# Editing a minibinder against Streptomyces RelE

The target is RelE, the mRNA-degrading toxin of the Streptomyces RelBE toxin-antitoxin system.

Target sequence: MTWRVLWEPAALNAATGHLKDDPQGVDALLRATDQLAEDERPEGSRAWGVDHRRLHHGPWRILYRIDAEARTLHIEHIGRTVM

Starting binder, 63 residues: MTEERIKRIEKIAKEYLKLNGSPVEAILALQKENGVSALEIFRIFVKVAMEYEDEFKEEEEEQ

The site is mostly helical, with W7 contributed by a strand. RelE presents nonpolar side chains, including L12, A15, L19, V26 and L30, alongside polar N13 and T16 and charged K20, D27 and D34. The binder meets them with three helices and a loop.

Every structure and binding outcome here is a computer prediction, not a measurement. Each trial edits the running best, initially the starting binder.

## Trial 1: P23Q/R43S

Binder P23, in helix 2, rests against target T16, while R43, in helix 3, forms a salt bridge with target D34. The edited binder is predicted to be far looser than the running best. It cannot be placed confidently, so there are no new contacts to interpret. Losing the charge pair may contribute.

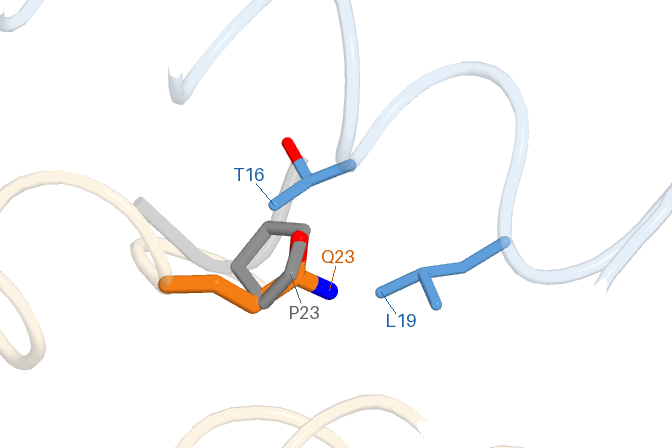
P23Q near target T16 and L19, with the old side chain gray, the new one orange and target residues blue. Only one of the repeated predictions is pictured each time, with dashes for its possible hydrogen bonds; the text goes by what most predictions agree on, which may be fewer bonds.

## Trial 2: L17F/A49G

Binder L17 (helix 1) and A49 (helix 3) both touch target L19. The variant is predicted to be a worse binder than the running best. F17 reaches target L19 and K20, and G49 grazes target P23. Elsewhere, binder V24 loses target L12 and F42 loses target W7, suggesting an unfavorable shift in seating.

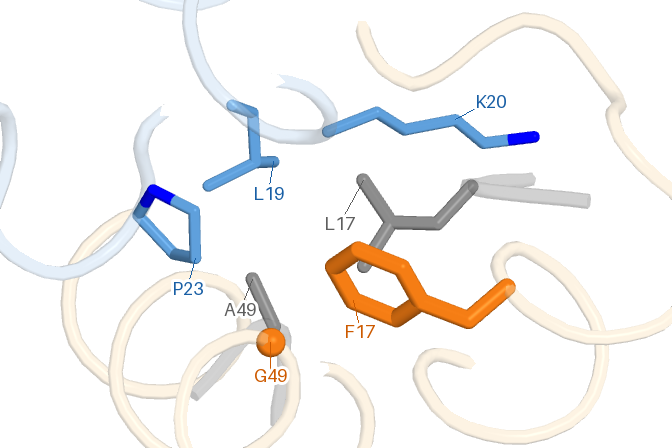
L17F/A49G with target L19, K20 and P23.

## Trial 3: V24Y/M50I

Binder V24 (helix 2) lies against target L12 and N13, and M50 (helix 3) against target P23, Q24 and D27. With V24Y/M50I, the binder is expected to hold RelE more firmly, and both edits carry forward.

Y24 keeps valine's partners, adds target T16 and hydrogen-bonds to the backbone of target P9. I50 keeps methionine's partners. Tyrosine's reach and hydroxyl offer a plausible explanation, though neither edit is tested alone.

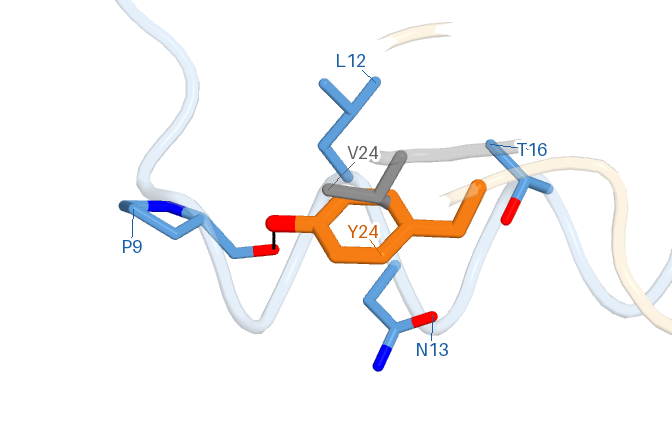
V24Y with target P9, L12, N13 and T16.

## Trial 4: L19K/F42W

Binder L19 (helix 1) hydrogen-bonds through its backbone to target K20. Binder F42 (helix 3) sits among target L12, A15, T16, L19, V26 and L30. By the model's reckoning, this variant is weaker than the running best. K19 retains the backbone bond, but W42 loses target L30. The larger ring may fit poorly, or the added positive charge may repel target K20.

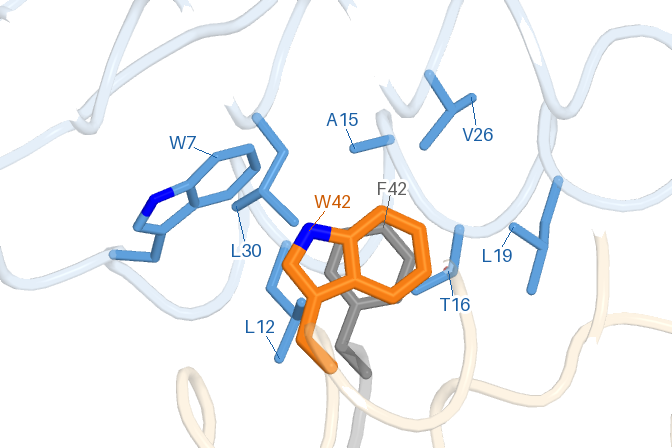
F42W with target W7, L12, A15, T16, L19, V26 and L30.

## Trial 5: L19E/F42I

The same binder positions change, one bonded to target K20 and the other in the nonpolar patch. Swap in L19E/F42I and predicted binding ends up about level with the running best, which stays. E19 only brushes target K20, while I42 retains target L12, T16 and L30. A smaller hydrophobic residue may suffice, although glutamate's charge could be offsetting a loss.

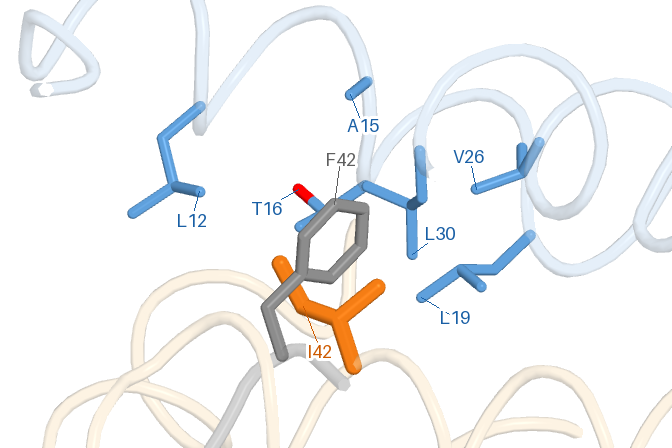
F42I with target L12, A15, T16, L19, V26 and L30.

## Trial 6: A38L/K57A

In binder helix 3, A38 skims target L12, and K57 hydrogen-bonds to the backbone of target D21. The prediction is a looser binder than the running best. L38 now rests on target L12, but A57 has no lasting contact. The added packing may not repay the lost hydrogen bond.

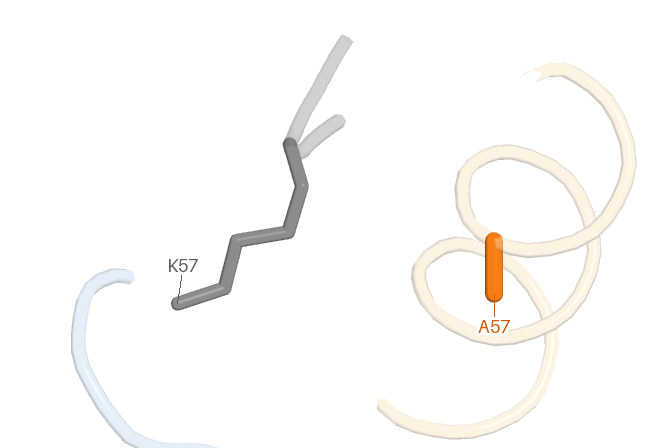
K57A, with the old binder overlaid on the new pose and no target residue near enough to draw.

## Trial 7: R43N/A49V

Binder R43 pairs with target D34, and A49 touches target L19 and P23. Against RelE, this variant is computed to bind worse than the running best. N43 merely grazes target L30, V49 keeps alanine's partners, and binder E53 loses target P23. The missing salt bridge is a likely cause, though valine's bulk could also matter.

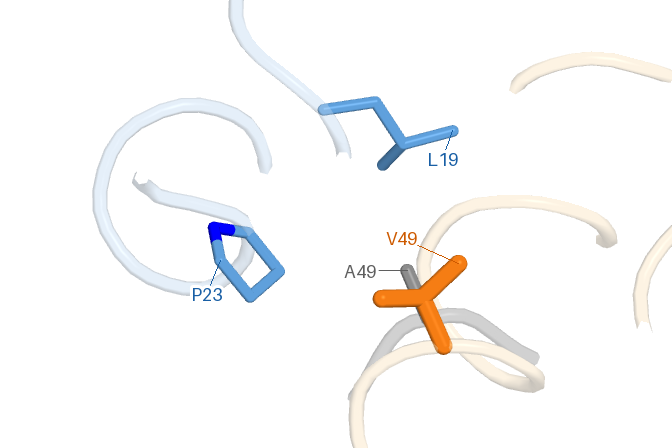
A49V with target L19 and P23.

## Trial 8: L19Y/E53K

Binder L19 makes its backbone bond to target K20, and E53 (helix 3) leans on target P23. With L19Y/E53K, the modelled grip is about as firm, and the running best stays. Y19 has no consistent partner, while K53 still meets target P23. That contact probably depends on side-chain carbons more than charge.

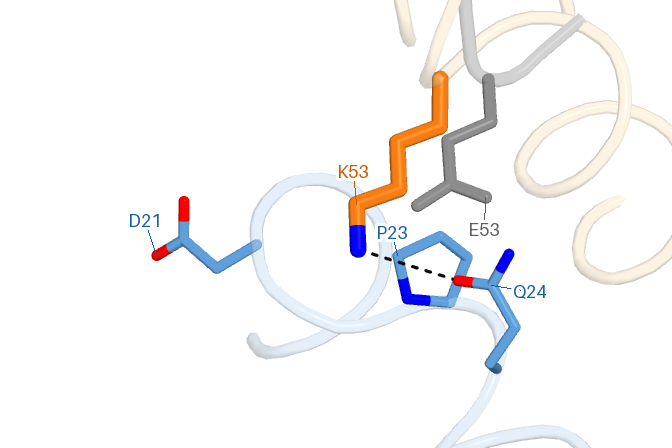
E53K with target D21, P23 and Q24.

## Trial 9: S22Q/E53F

Binder S22, in the loop, hydrogen-bonds to target T16, while E53 touches target P23. The model puts this variant roughly level with the running best, so neither edit is kept. Q22 loses the bond, F53 keeps target P23, and binder N20 replaces binder L19 in bonding to target K20. These polar contacts seem able to rearrange at little cost.

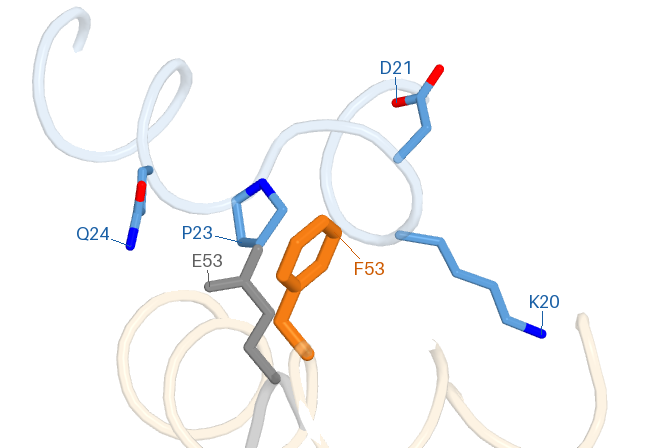
E53F with target K20, D21, P23 and Q24.

## Trial 10: S22L/Y24S

Binder S22 bonds to target T16, and Y24 spans target P9, L12, N13 and T16. Swap in S22L/Y24S and the binder comes out weaker in the prediction. L22 makes no stable contact, and S24 reaches only target N13, with a hydrogen bond. Since the previous trial tolerates replacing S22, losing tyrosine is the likelier cause.

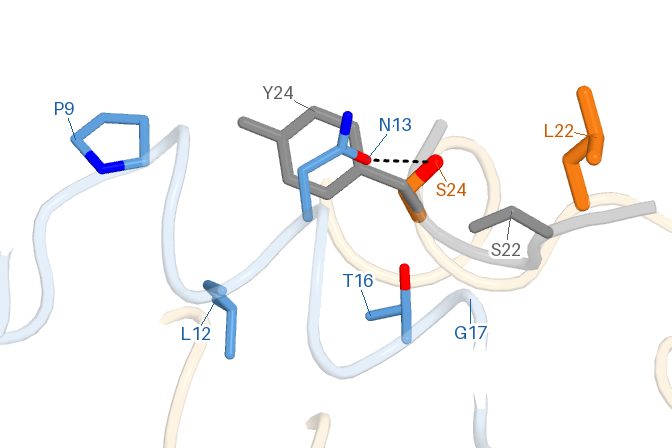
S22L/Y24S with target P9, L12, N13, T16 and G17.

## Trial 11: F42Y/E60M

Binder F42 occupies the nonpolar patch, while E60, late in helix 3, has no regular target partner. The variant is predicted to be far looser than the running best. Y42 hydrogen-bonds to the backbone of target A15 and T16 but loses target L19, and M60 remains unengaged. Burying a hydroxyl may cost more in lost contact with water than those bonds return, though removing E60's charge could contribute.

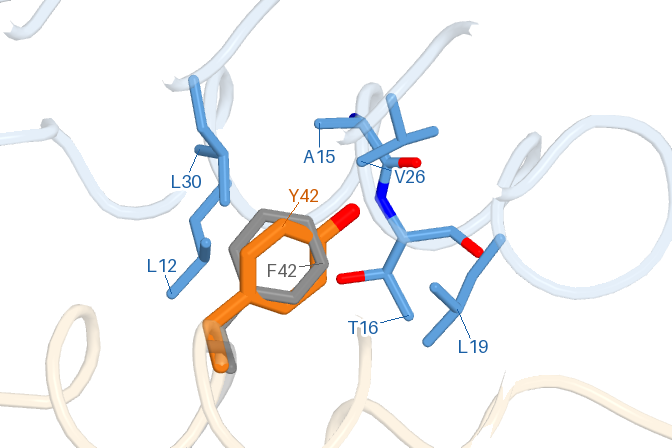
F42Y with target L12, A15, T16, L19, V26 and L30.

## Trial 12: G21L/P23L

Binder G21, in the loop, has no persistent target contact, and binder P23 touches target T16. This variant is predicted to bind RelE better than the running best, and both edits carry forward.

L21 also lacks a steady partner, while L23 settles against target L19. Leucine against leucine is a plausible hydrophobic gain, but replacing glycine and proline may also reshape the backbone.

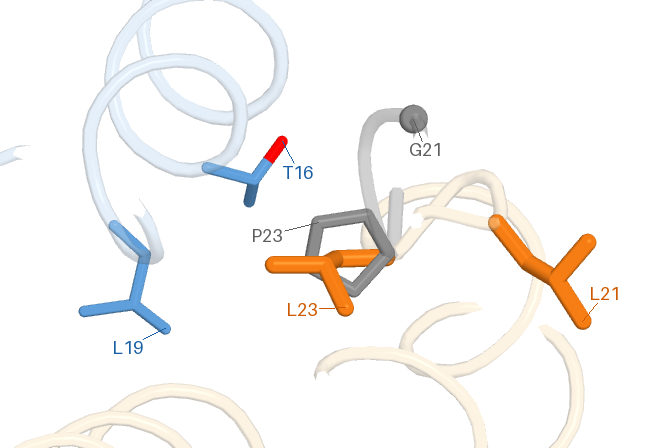
G21L/P23L with target T16 and L19.

## Trial 13: I27V/F42S

Binder I27 (helix 2) lightly contacts target L12 and T16, and F42 covers target L12, A15, T16, V26 and L30. With I27V/F42S, the binder is expected to hold RelE far less firmly. No reliable arrangement of the complex emerges. Small, polar serine probably leaves the patch uncovered, a more drastic change than trimming isoleucine to valine.

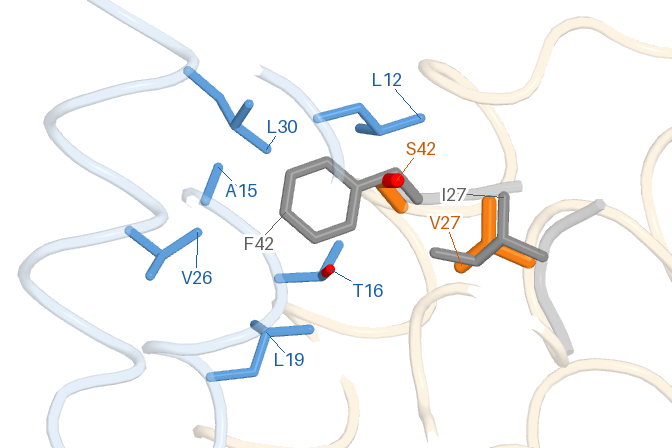
I27V/F42S with target L12, A15, T16, L19, V26 and L30.

## Trial 14: L23W/L39F

Binder L23 touches target L19, and L39 (helix 3) touches target W7. By the model's estimate, the variant is much weaker than the running best. W23 adds target K20 and F39 adds target L30, but binder L17 loses its packing and backbone bond with target K20. The larger rings may displace a useful neighbor.

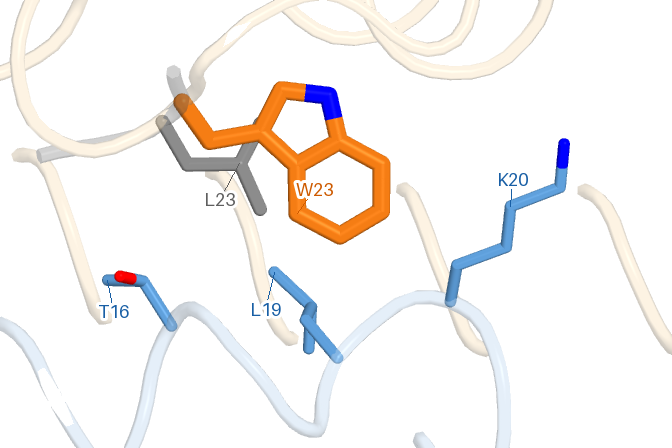
L23W with target T16, L19 and K20.

## Trial 15: N20E/R43M

Binder N20, in the loop, grazes target K20, and R43 pairs with target D34. Swap in N20E/R43M and predicted binding ends up far weaker. E20 still hardly meets target K20, M43 only skims target L30, and binder L17 stops packing against target K20. Every replacement of R43 accompanies a decline, which implicates the salt bridge, although each comes with another edit.

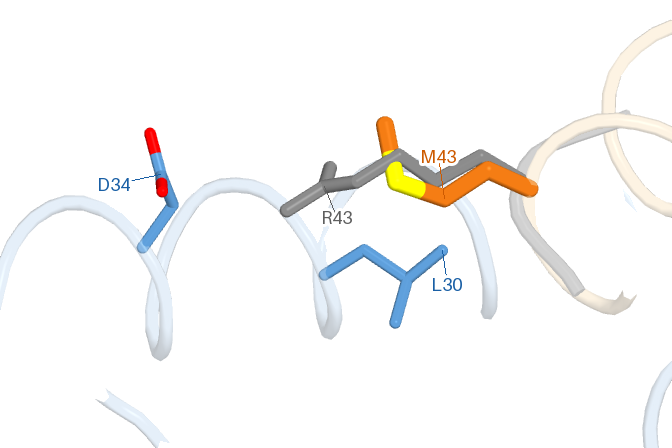
R43M with target L30 and D34.

## Trial 16: A49G/E51K

In binder helix 3, A49 touches target L19, while E51 has no sustained target contact. The binder is predicted to be tighter than the running best, and both edits are kept.

G49 brushes target P23, K51 remains unengaged, and the backbone of binder K18 gains a hydrogen bond to target K20. The edited residues' contacts do not explain the gain. A49G also appears in the weaker variant of trial 2, so its companion edit or the surrounding sequence probably matters.

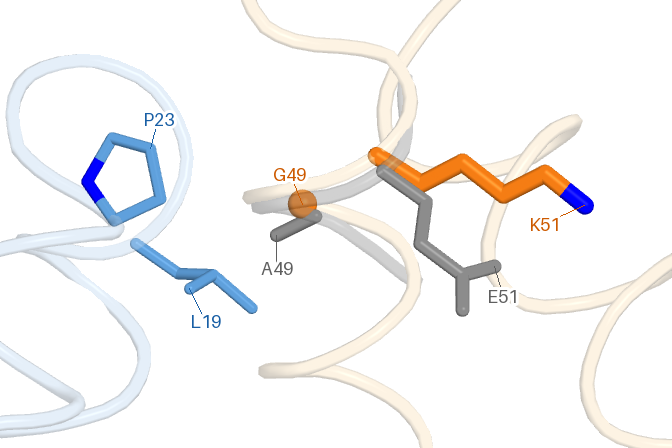
A49G/E51K with target L19 and P23.

## The final design: G21L/P23L/V24Y/A49G/M50I/E51K

The overall best combines trials 3, 12 and 16. It has a confidently modelled interface and is predicted to bind far better than the start.

Final sequence: MTEERIKRIEKIAKEYLKLNLSLYEAILALQKENGVSALEIFRIFVKVGIKYEDEFKEEEEEQ

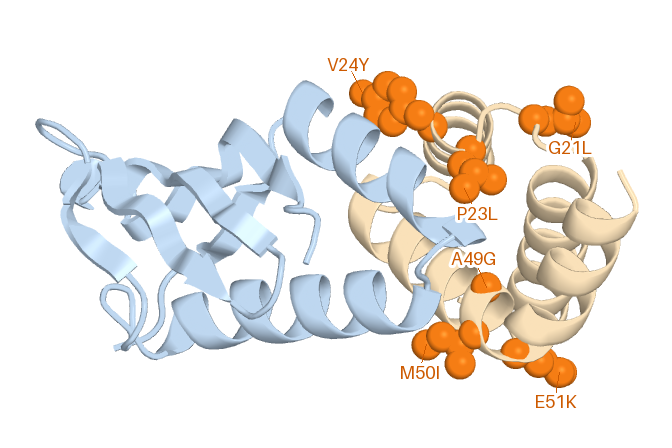
The final complex, with the target pale blue, the binder pale orange and side chains that differ from the start as orange spheres.

## What RelE wants from a binder

The predictions favor a hydrophobic residue at binder position 42, facing the patch around target L12 and L30. Phenylalanine fits, and isoleucine appears tolerable. Beside it, they favor arginine at 43 to pair with target D34.

In binder helix 2, the preferred design has leucine at 23 against target T16 and L19, and tyrosine at 24 against target P9, L12 and N13. Binder L39, V46 and I50 extend the nonpolar surface. Target K20 is surrounded by binder L17, N20, F56, the K18 backbone and a salt bridge from E60. Binder positions 19 and 53 seem more permissive.

The predictions argue against serine, tyrosine or tryptophan at binder position 42, replacing R43, shrinking Y24 to serine, and placing large aromatics at 23 and 39 together. Because the edits come in pairs, each single-position preference remains an inference.